Student: The target is an extracellular serine-rich protein from Ceratocystis. Its site combines strands, neighbouring loops and a short stretch of helix, and the binder is a 77-residue minibinder.

Target sequence: MQFALTTLLAATAVLAAPSKTTGNSPSLVRREASTHTVVVSDEKFLPRRTEAEIGDSVLFVFLKGKHAVLESTYNSPCAYLEGGFSSGTLDIKNPAEAESFYIEIMDNEPIWFYNGAEKRCHEKGIVGAINSPESSEKSVGKLEKAAKQKSITQSINFSVGVTWV

Starting design: MSEEKREILKKLIREAMKMGGAYNIGPAFAQMIMSPELPPEEREEYEEFIESLTDEEYEEAKEIGREERKRAKEANQ

Here is the predicted structure of the unmutated complex.
């Protein structure tokens, strides 16, 4: 079992939003970090693109079936970025009893990811992005088109990130 | 999105709020998918509805959710 590290950061973020402001400053040291939900199915990520601020979390919620949420680079969709986040491959029988997976946003750089189960990425183009530019040369739409040109979806069995029951 | 989808979405949001998940549509979707309190058949219907949404419909749903939350807050004043 190779959970690289992220448990330290993520566990603190999930316990509870800081419930009350007791500081004397209305600064960016805030308040409730937002949690953004991405629904994972065998047909798509919904939404495909998420905007999140530093300190926010992205929670992946899995529908029934086999799924994996794996980080990639823009230039190499359907291929796992070494050291990137991974939910591992999950076989969800009942979503209400299933684990979920989340990551914490540490900077404003775009994050690219794909469904690494079965042939989801290269056959169905099941990819997503966090903080990708909307009108630049690098978009989730272009990532999807590139993914469908690949011949393999790389799967990973270990987790890097935080899973919840 | 169609009027039928809009009504299903409003029902979903209202039910999520009754269950204590009065958040944006993302948290509401998560609550309906992950909550053991829902009967399995009802949960499956919501799962199918959520999966049916396109990216464009998801963006529209965010607006509808904001409006539903605002209306619920005003009604409880």
């Amino acid at each position: 079992m190779q959970f690289a590290l992220t448990t330290l950061l993520a566990a603190t973020a999930v316990l509870a939003a800081p419930s009350k402001t007791t500081g004397n400053s209305p600064s960016l040291v805030r308040r409730e970090a937002s949690t953004h939900t991405v629904v994972v199915s065998d047909e798509k990520f919904l939404p495909r693109r998420t905007e999140a601020e530093i300190g926010d979390s992205v929670l992946f919620v899995f529908l029934k079936g086999k799924h994996a949420v794996l980080e990639s680079t823009y230039n190499s969709p359907c291929a796992y970025l070494e050291g990137g986040f991974s939910s591992g491959t999950l076989d969800i029988k009942n979503p209400a009893e299933a684990e979920s997976f989340y990551i914490e946003i540490m900077d404003n750089e775009p994050i690219w990811f794909y469904n690494g189960a079965e042939k989801r990425c290269h056959e169905k183009g099941i990819v997503g992005a966090i903080n990708s530019p909307e009108s630049s040369e690098k978009s989730v739409g272009k990532l999807e088109k590139a993914a469908k040109q690949k011949s393999i979806t790389q799967s990973i069995n270990f987790s890097v990130g935080v899973t919840w029951v | 999105m169609s009027e039928e989808k809009r009504e299903i979405l409003k029902k979903l949001i209202r039910e999520a709020m009754k269950m204590g998940g009065a958040y944006n549509i993302g948290p509401a979707f998560a609550q309906m998918i992950m909550s053991p309190e829902l009967p399995p058949e009802e949960r499956e219907e919501y799962e199918e509805f959520i999966e049916s949404l396109t990216d464009e419909e998801y963006e529209e749903a965010k607006e509808i959710g904001r409006e539903e939350r605002k209306r619920a807050k005003e009604a409880n004043q």

How is each mutation judged?

Tutor: All structures and outcomes here are computed predictions, not measurements. Each trial is built on and compared with the reference, the best design so far.

Student: Does G26A leave binding intact?

Tutor: No, it is predicted to impair binding severely. In helix 2, the binder's G26 makes a backbone hydrogen bond to target T37. With alanine, no reliable pose emerges, perhaps because this close approach leaves no room for a methyl group.

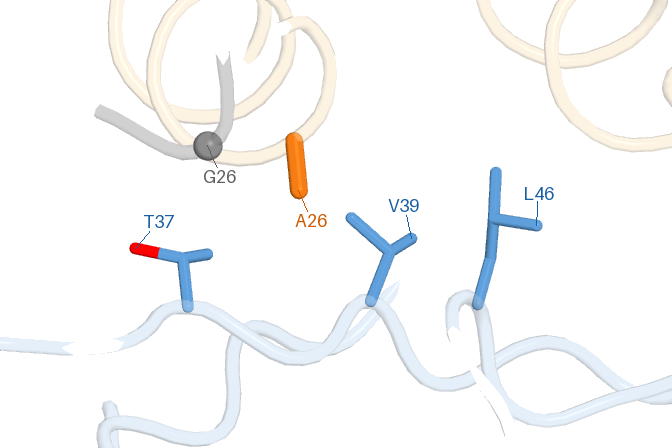
G26A with target T37, V39 and L46; old side chains are gray, new ones orange and target residues blue. Dashes in these pictures mark polar contacts in a single prediction; only those that persist from model to model count as bonds in the text.

Student: What is your verdict on P27T with M34V: a help, a hindrance or neither?

Tutor: Neither, really, in the predictions, so the reference stays. In helix 2, position 27 grazes target T37 either way. Methionine rests against target V61, whereas valine only brushes it, suggesting that this packing is dispensable.

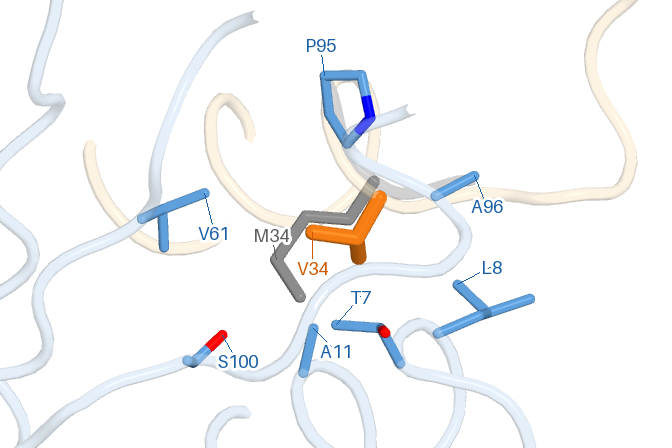
M34V with target V61, P95 and A96.

Student: Does I50L reduce affinity for the target?

Tutor: Yes, it sharply reduces predicted affinity. The binder's I50, in helix 3, sits against target V39. Leucine is similarly hydrophobic but branches farther from the backbone, and the binder's placement becomes uncertain, so shape probably matters here.

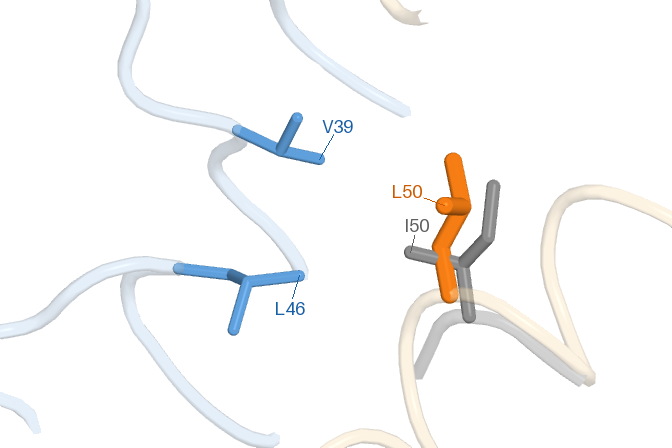
I50L with target V39 and L46.

Student: Could P36E give the binder a tighter hold?

Tutor: No, a looser hold is expected. Proline and glutamate both skim target A96 from a binder loop, so the contacts don't explain it. Proline's rigidity may support that loop.

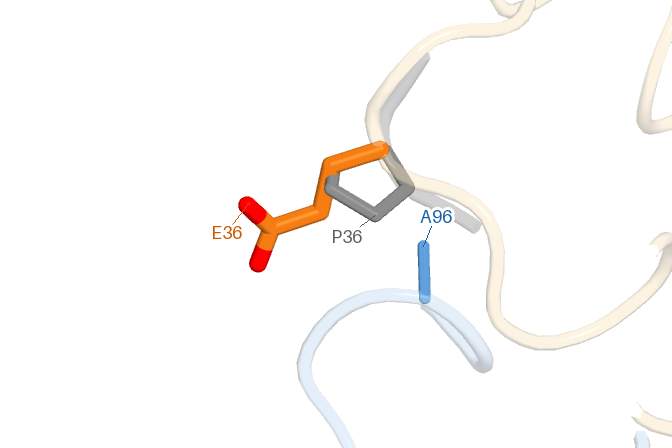
P36E with target A96.

Student: Would I33L with E51D help or hurt?

Tutor: Hurt, badly, leaving no dependable predicted pose. In the reference, helix 2's I33 nestles against the target's hydrophobic V39, V61 and L63. Helix 3's E51 hydrogen-bonds to target S41 and has a backbone hydrogen bond with target K44. Either reshaping the first or shortening the second could be responsible.

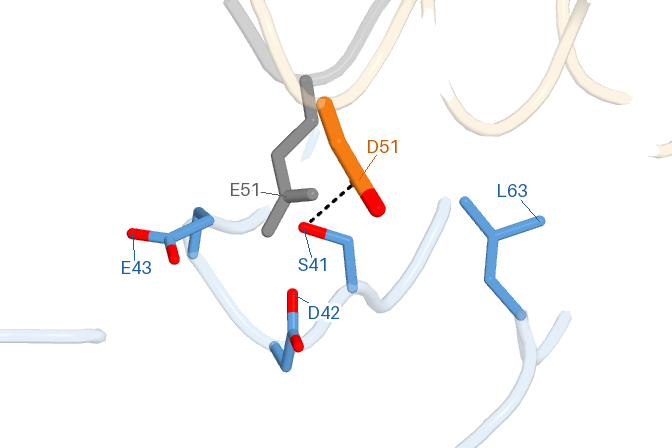
E51D with target S41, D42, E43 and L63.

Student: Does E51D with Y58R leave binding intact?

Tutor: No, modelled binding suffers greatly, and the pose is unresolved. The binder's Y58, in helix 4, lies against target L46 and P47, a nonpolar surface likely to suit a ring better than a charged arginine. With E51D also present, though, the blame can't be assigned.

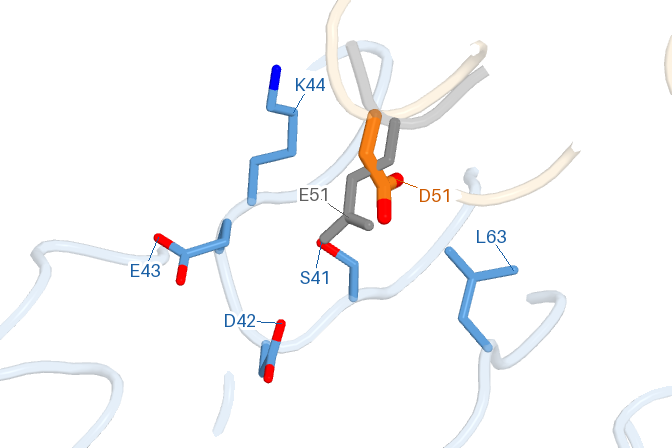
E51D, laid onto the earlier design's pose, with target S41, D42 and K44.

Student: Is I33Q a help, a hindrance or neither?

Tutor: A major predicted hindrance, with no convincing placement. Glutamine brings a polar amide where isoleucine covers target V39, V61 and L63, and burying it without hydrogen-bond partners is probably costly.

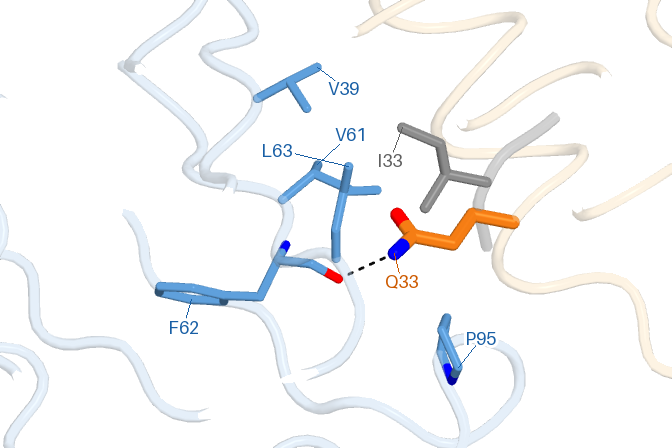
I33Q with target V39, V61 and L63.

Student: Does I50V with S52G reduce affinity?

Tutor: Yes, predicted affinity falls steeply, and the pose is uncertain. Valine may fall short of target V39. The binder's S52 only grazes target K44, but glycine could loosen helix 3. The two effects can't be separated.

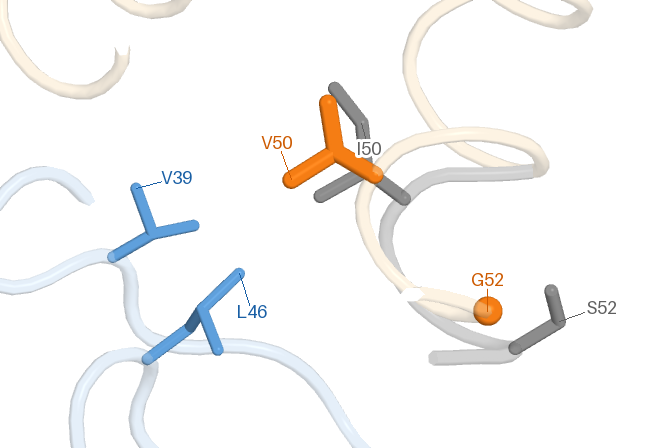
I50V and S52G with target V39 and L46.

Student: Could M34L tighten the hold?

Tutor: No, the modelled hold is far looser, with no trustworthy pose. Branched leucine may fit poorly beside target V61, where flexible methionine can adapt and the smaller valine seems tolerated.

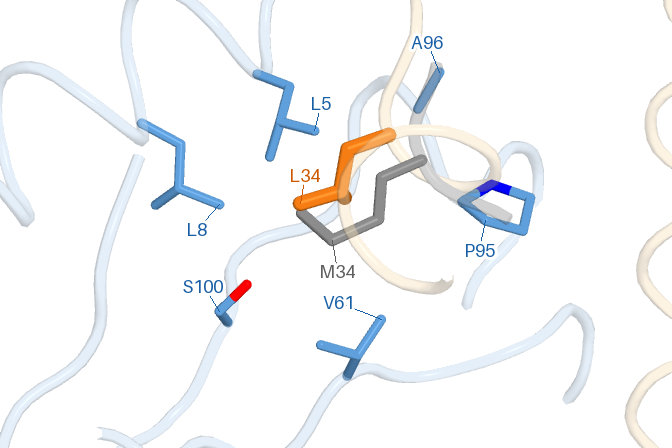
M34L with target V61, P95 and A96.

Student: Would I50L with D55G help or hurt?

Tutor: Hurt, heavily, and the prediction settles on no clear arrangement. Glycine removes the salt bridge from helix 4's D55 to target R48. But I50L, beside target V39, is very damaging alone, so this doesn't reveal the bridge's worth.

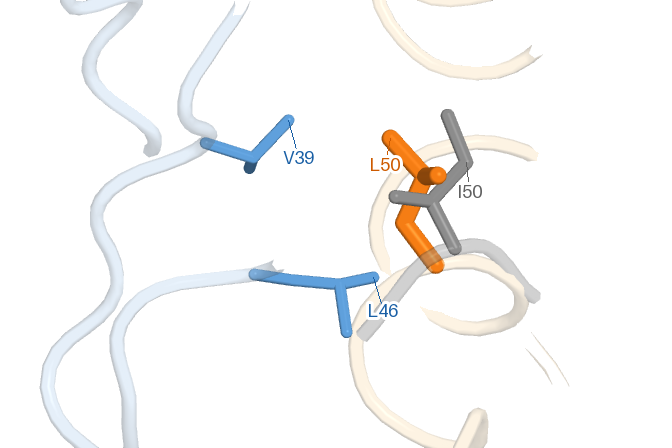
I50L, laid onto the earlier design's pose, with target V39 and L46.

Student: Do I33V, T54S and D55E together leave binding intact?

Tutor: No, they impair predicted binding. Valine keeps target L63 and gains P95, but gives up V39 and V61. Serine, like threonine, makes only glancing contact. Glutamate trades the salt bridge for packing against target P47 and a hydrogen bond to target R48's backbone. Either the lost packing or the lost bridge might matter.

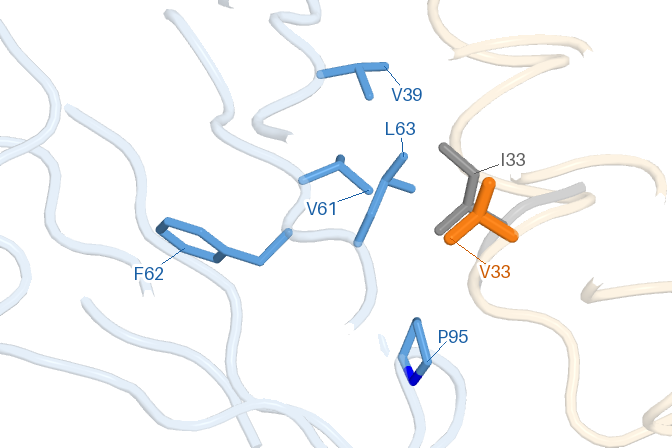
I33V with target V39, V61, L63 and P95.

Student: And your verdict on G21E?

Tutor: A help, by prediction, so it enters the reference. The binder's loop glycine has no consistent target contact, and glutamate just brushes target F3 and T6. That hardly explains the gain, though replacing glycine might steady the loop.

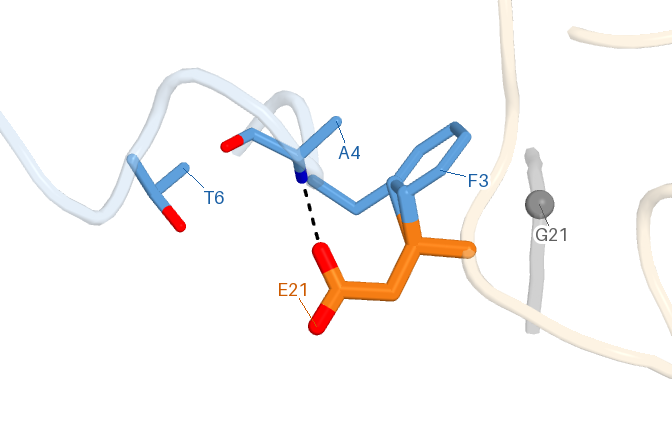
G21E with target F3, A4 and T6, the old binder laid onto the new pose.

Student: Do Y23Q, P27E and M34A reduce affinity?

Tutor: No, they raise predicted affinity greatly, and all three join the reference. Loop position 23 still has no lasting contact, and position 27 still skims target T37. Alanine gives up methionine's packing against target V61 and grazes A96, while the binder's E51 loses its packing against target L63. Less bulk at 34 may help the helix settle, but no mutation can be credited individually.

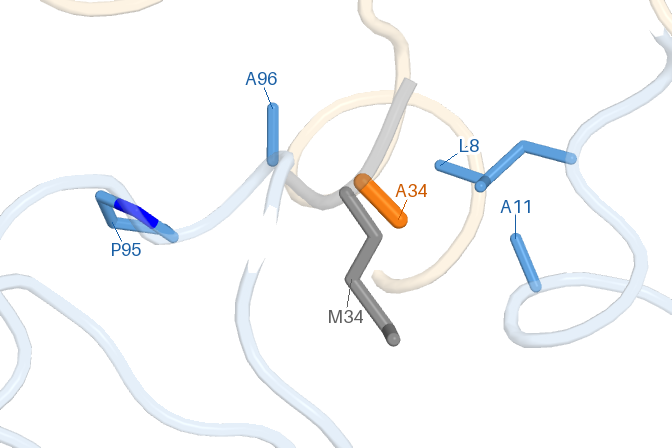
M34A with target P95 and A96, the old binder laid onto the new pose.

Student: Could F29Y, R43P and E51Q give a tighter hold?

Tutor: No, a much looser one is predicted, without a credible pose. Tyrosine adds a hydroxyl where the binder's F29 lightly meets target V39 and L46. Proline replaces an arginine resting on target A96 and may distort helix 3. Glutamine neutralizes the partner of target S41. Any of these could contribute.

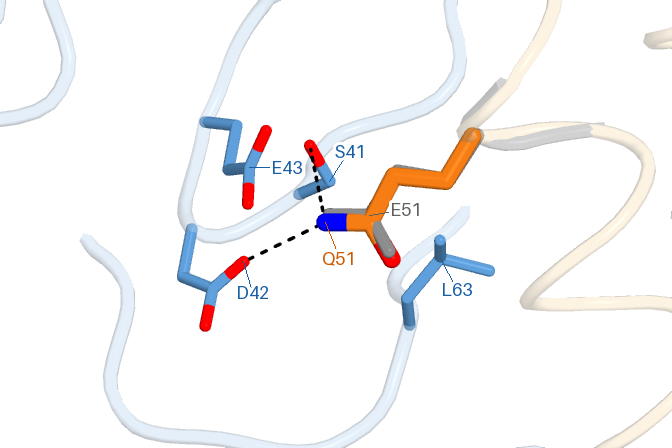
E51Q with target S41, D42, E43 and L63.

Student: Would E27N with E44D help or hurt?

Tutor: Hurt, according to the prediction. Asparagine brushes target T35 as well as T37, binder position 44 stays clear of the target, and the binder's E51 regains target L63. These contacts don't account for the loss, but both new residues favor helices less than glutamate does.

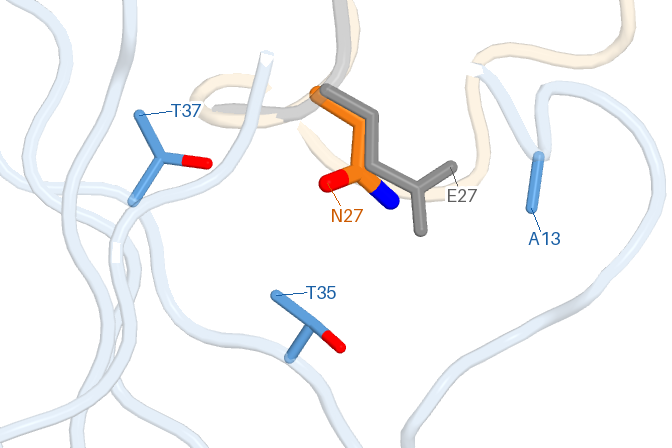
E27N with target T35 and T37.

Student: Does E48R with E51D leave binding intact?

Tutor: Yes, and it improves predicted binding, so both are kept. The binder's D51 retains the hydrogen bonds with target S41 and K44 and packs against L63 rather than S41 and E43, despite the like charge of target D42 nearby. The binder's new R48 makes no steady contact, while its D55 gains packing against the target's R48. Neither mutation is isolated, but aspartate evidently can fit, so its earlier failures may reflect the accompanying mutations or the older reference.

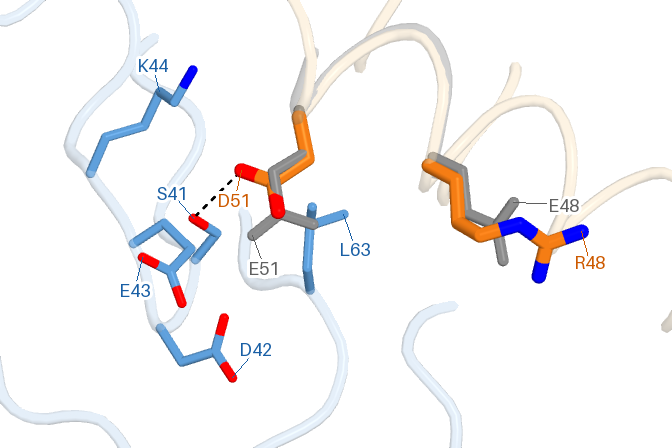
E51D and E48R with target S41, D42, K44 and L63.

Student: Which design is best overall?

Tutor: This one, carrying G21E, Y23Q, P27E, M34A, E48R and E51D. It is predicted to bind far better than the start, with a confidently modelled interface.

Final design: MSEEKREILKKLIREAMKMGEAQNIGEAFAQMIASPELPPEEREEYERFIDSLTDEEYEEAKEIGREERKRAKEANQ

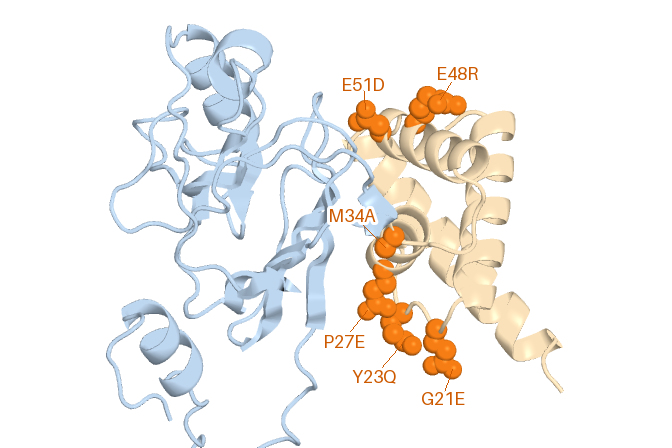
The final complex, with the target pale blue, the binder pale orange and side chains that differ from the start as orange spheres.

Student: What does this target want from a binder?

Tutor: The predictions favor a precisely shaped hydrophobic center, with isoleucine at binder position 33 against target V39, V61 and L63, and another at 50 against V39. Around it, the binder's L53 and Y58 cover target L46, its R43 meets target A96, and its E47 meets target L63 and P95.

For polar contacts, they favor an acidic residue at binder 51 bonding to target S41, backbone hydrogen bonds from 51 and 53 to target K44, and probably aspartate at 55 opposite target R48.

In the binder, they also favor keeping G26 and P36, and the best design has a small residue at 34. They disfavor glutamine at 33 and leucine at 34 or 50, so even a swap between similar hydrophobic residues deserves caution.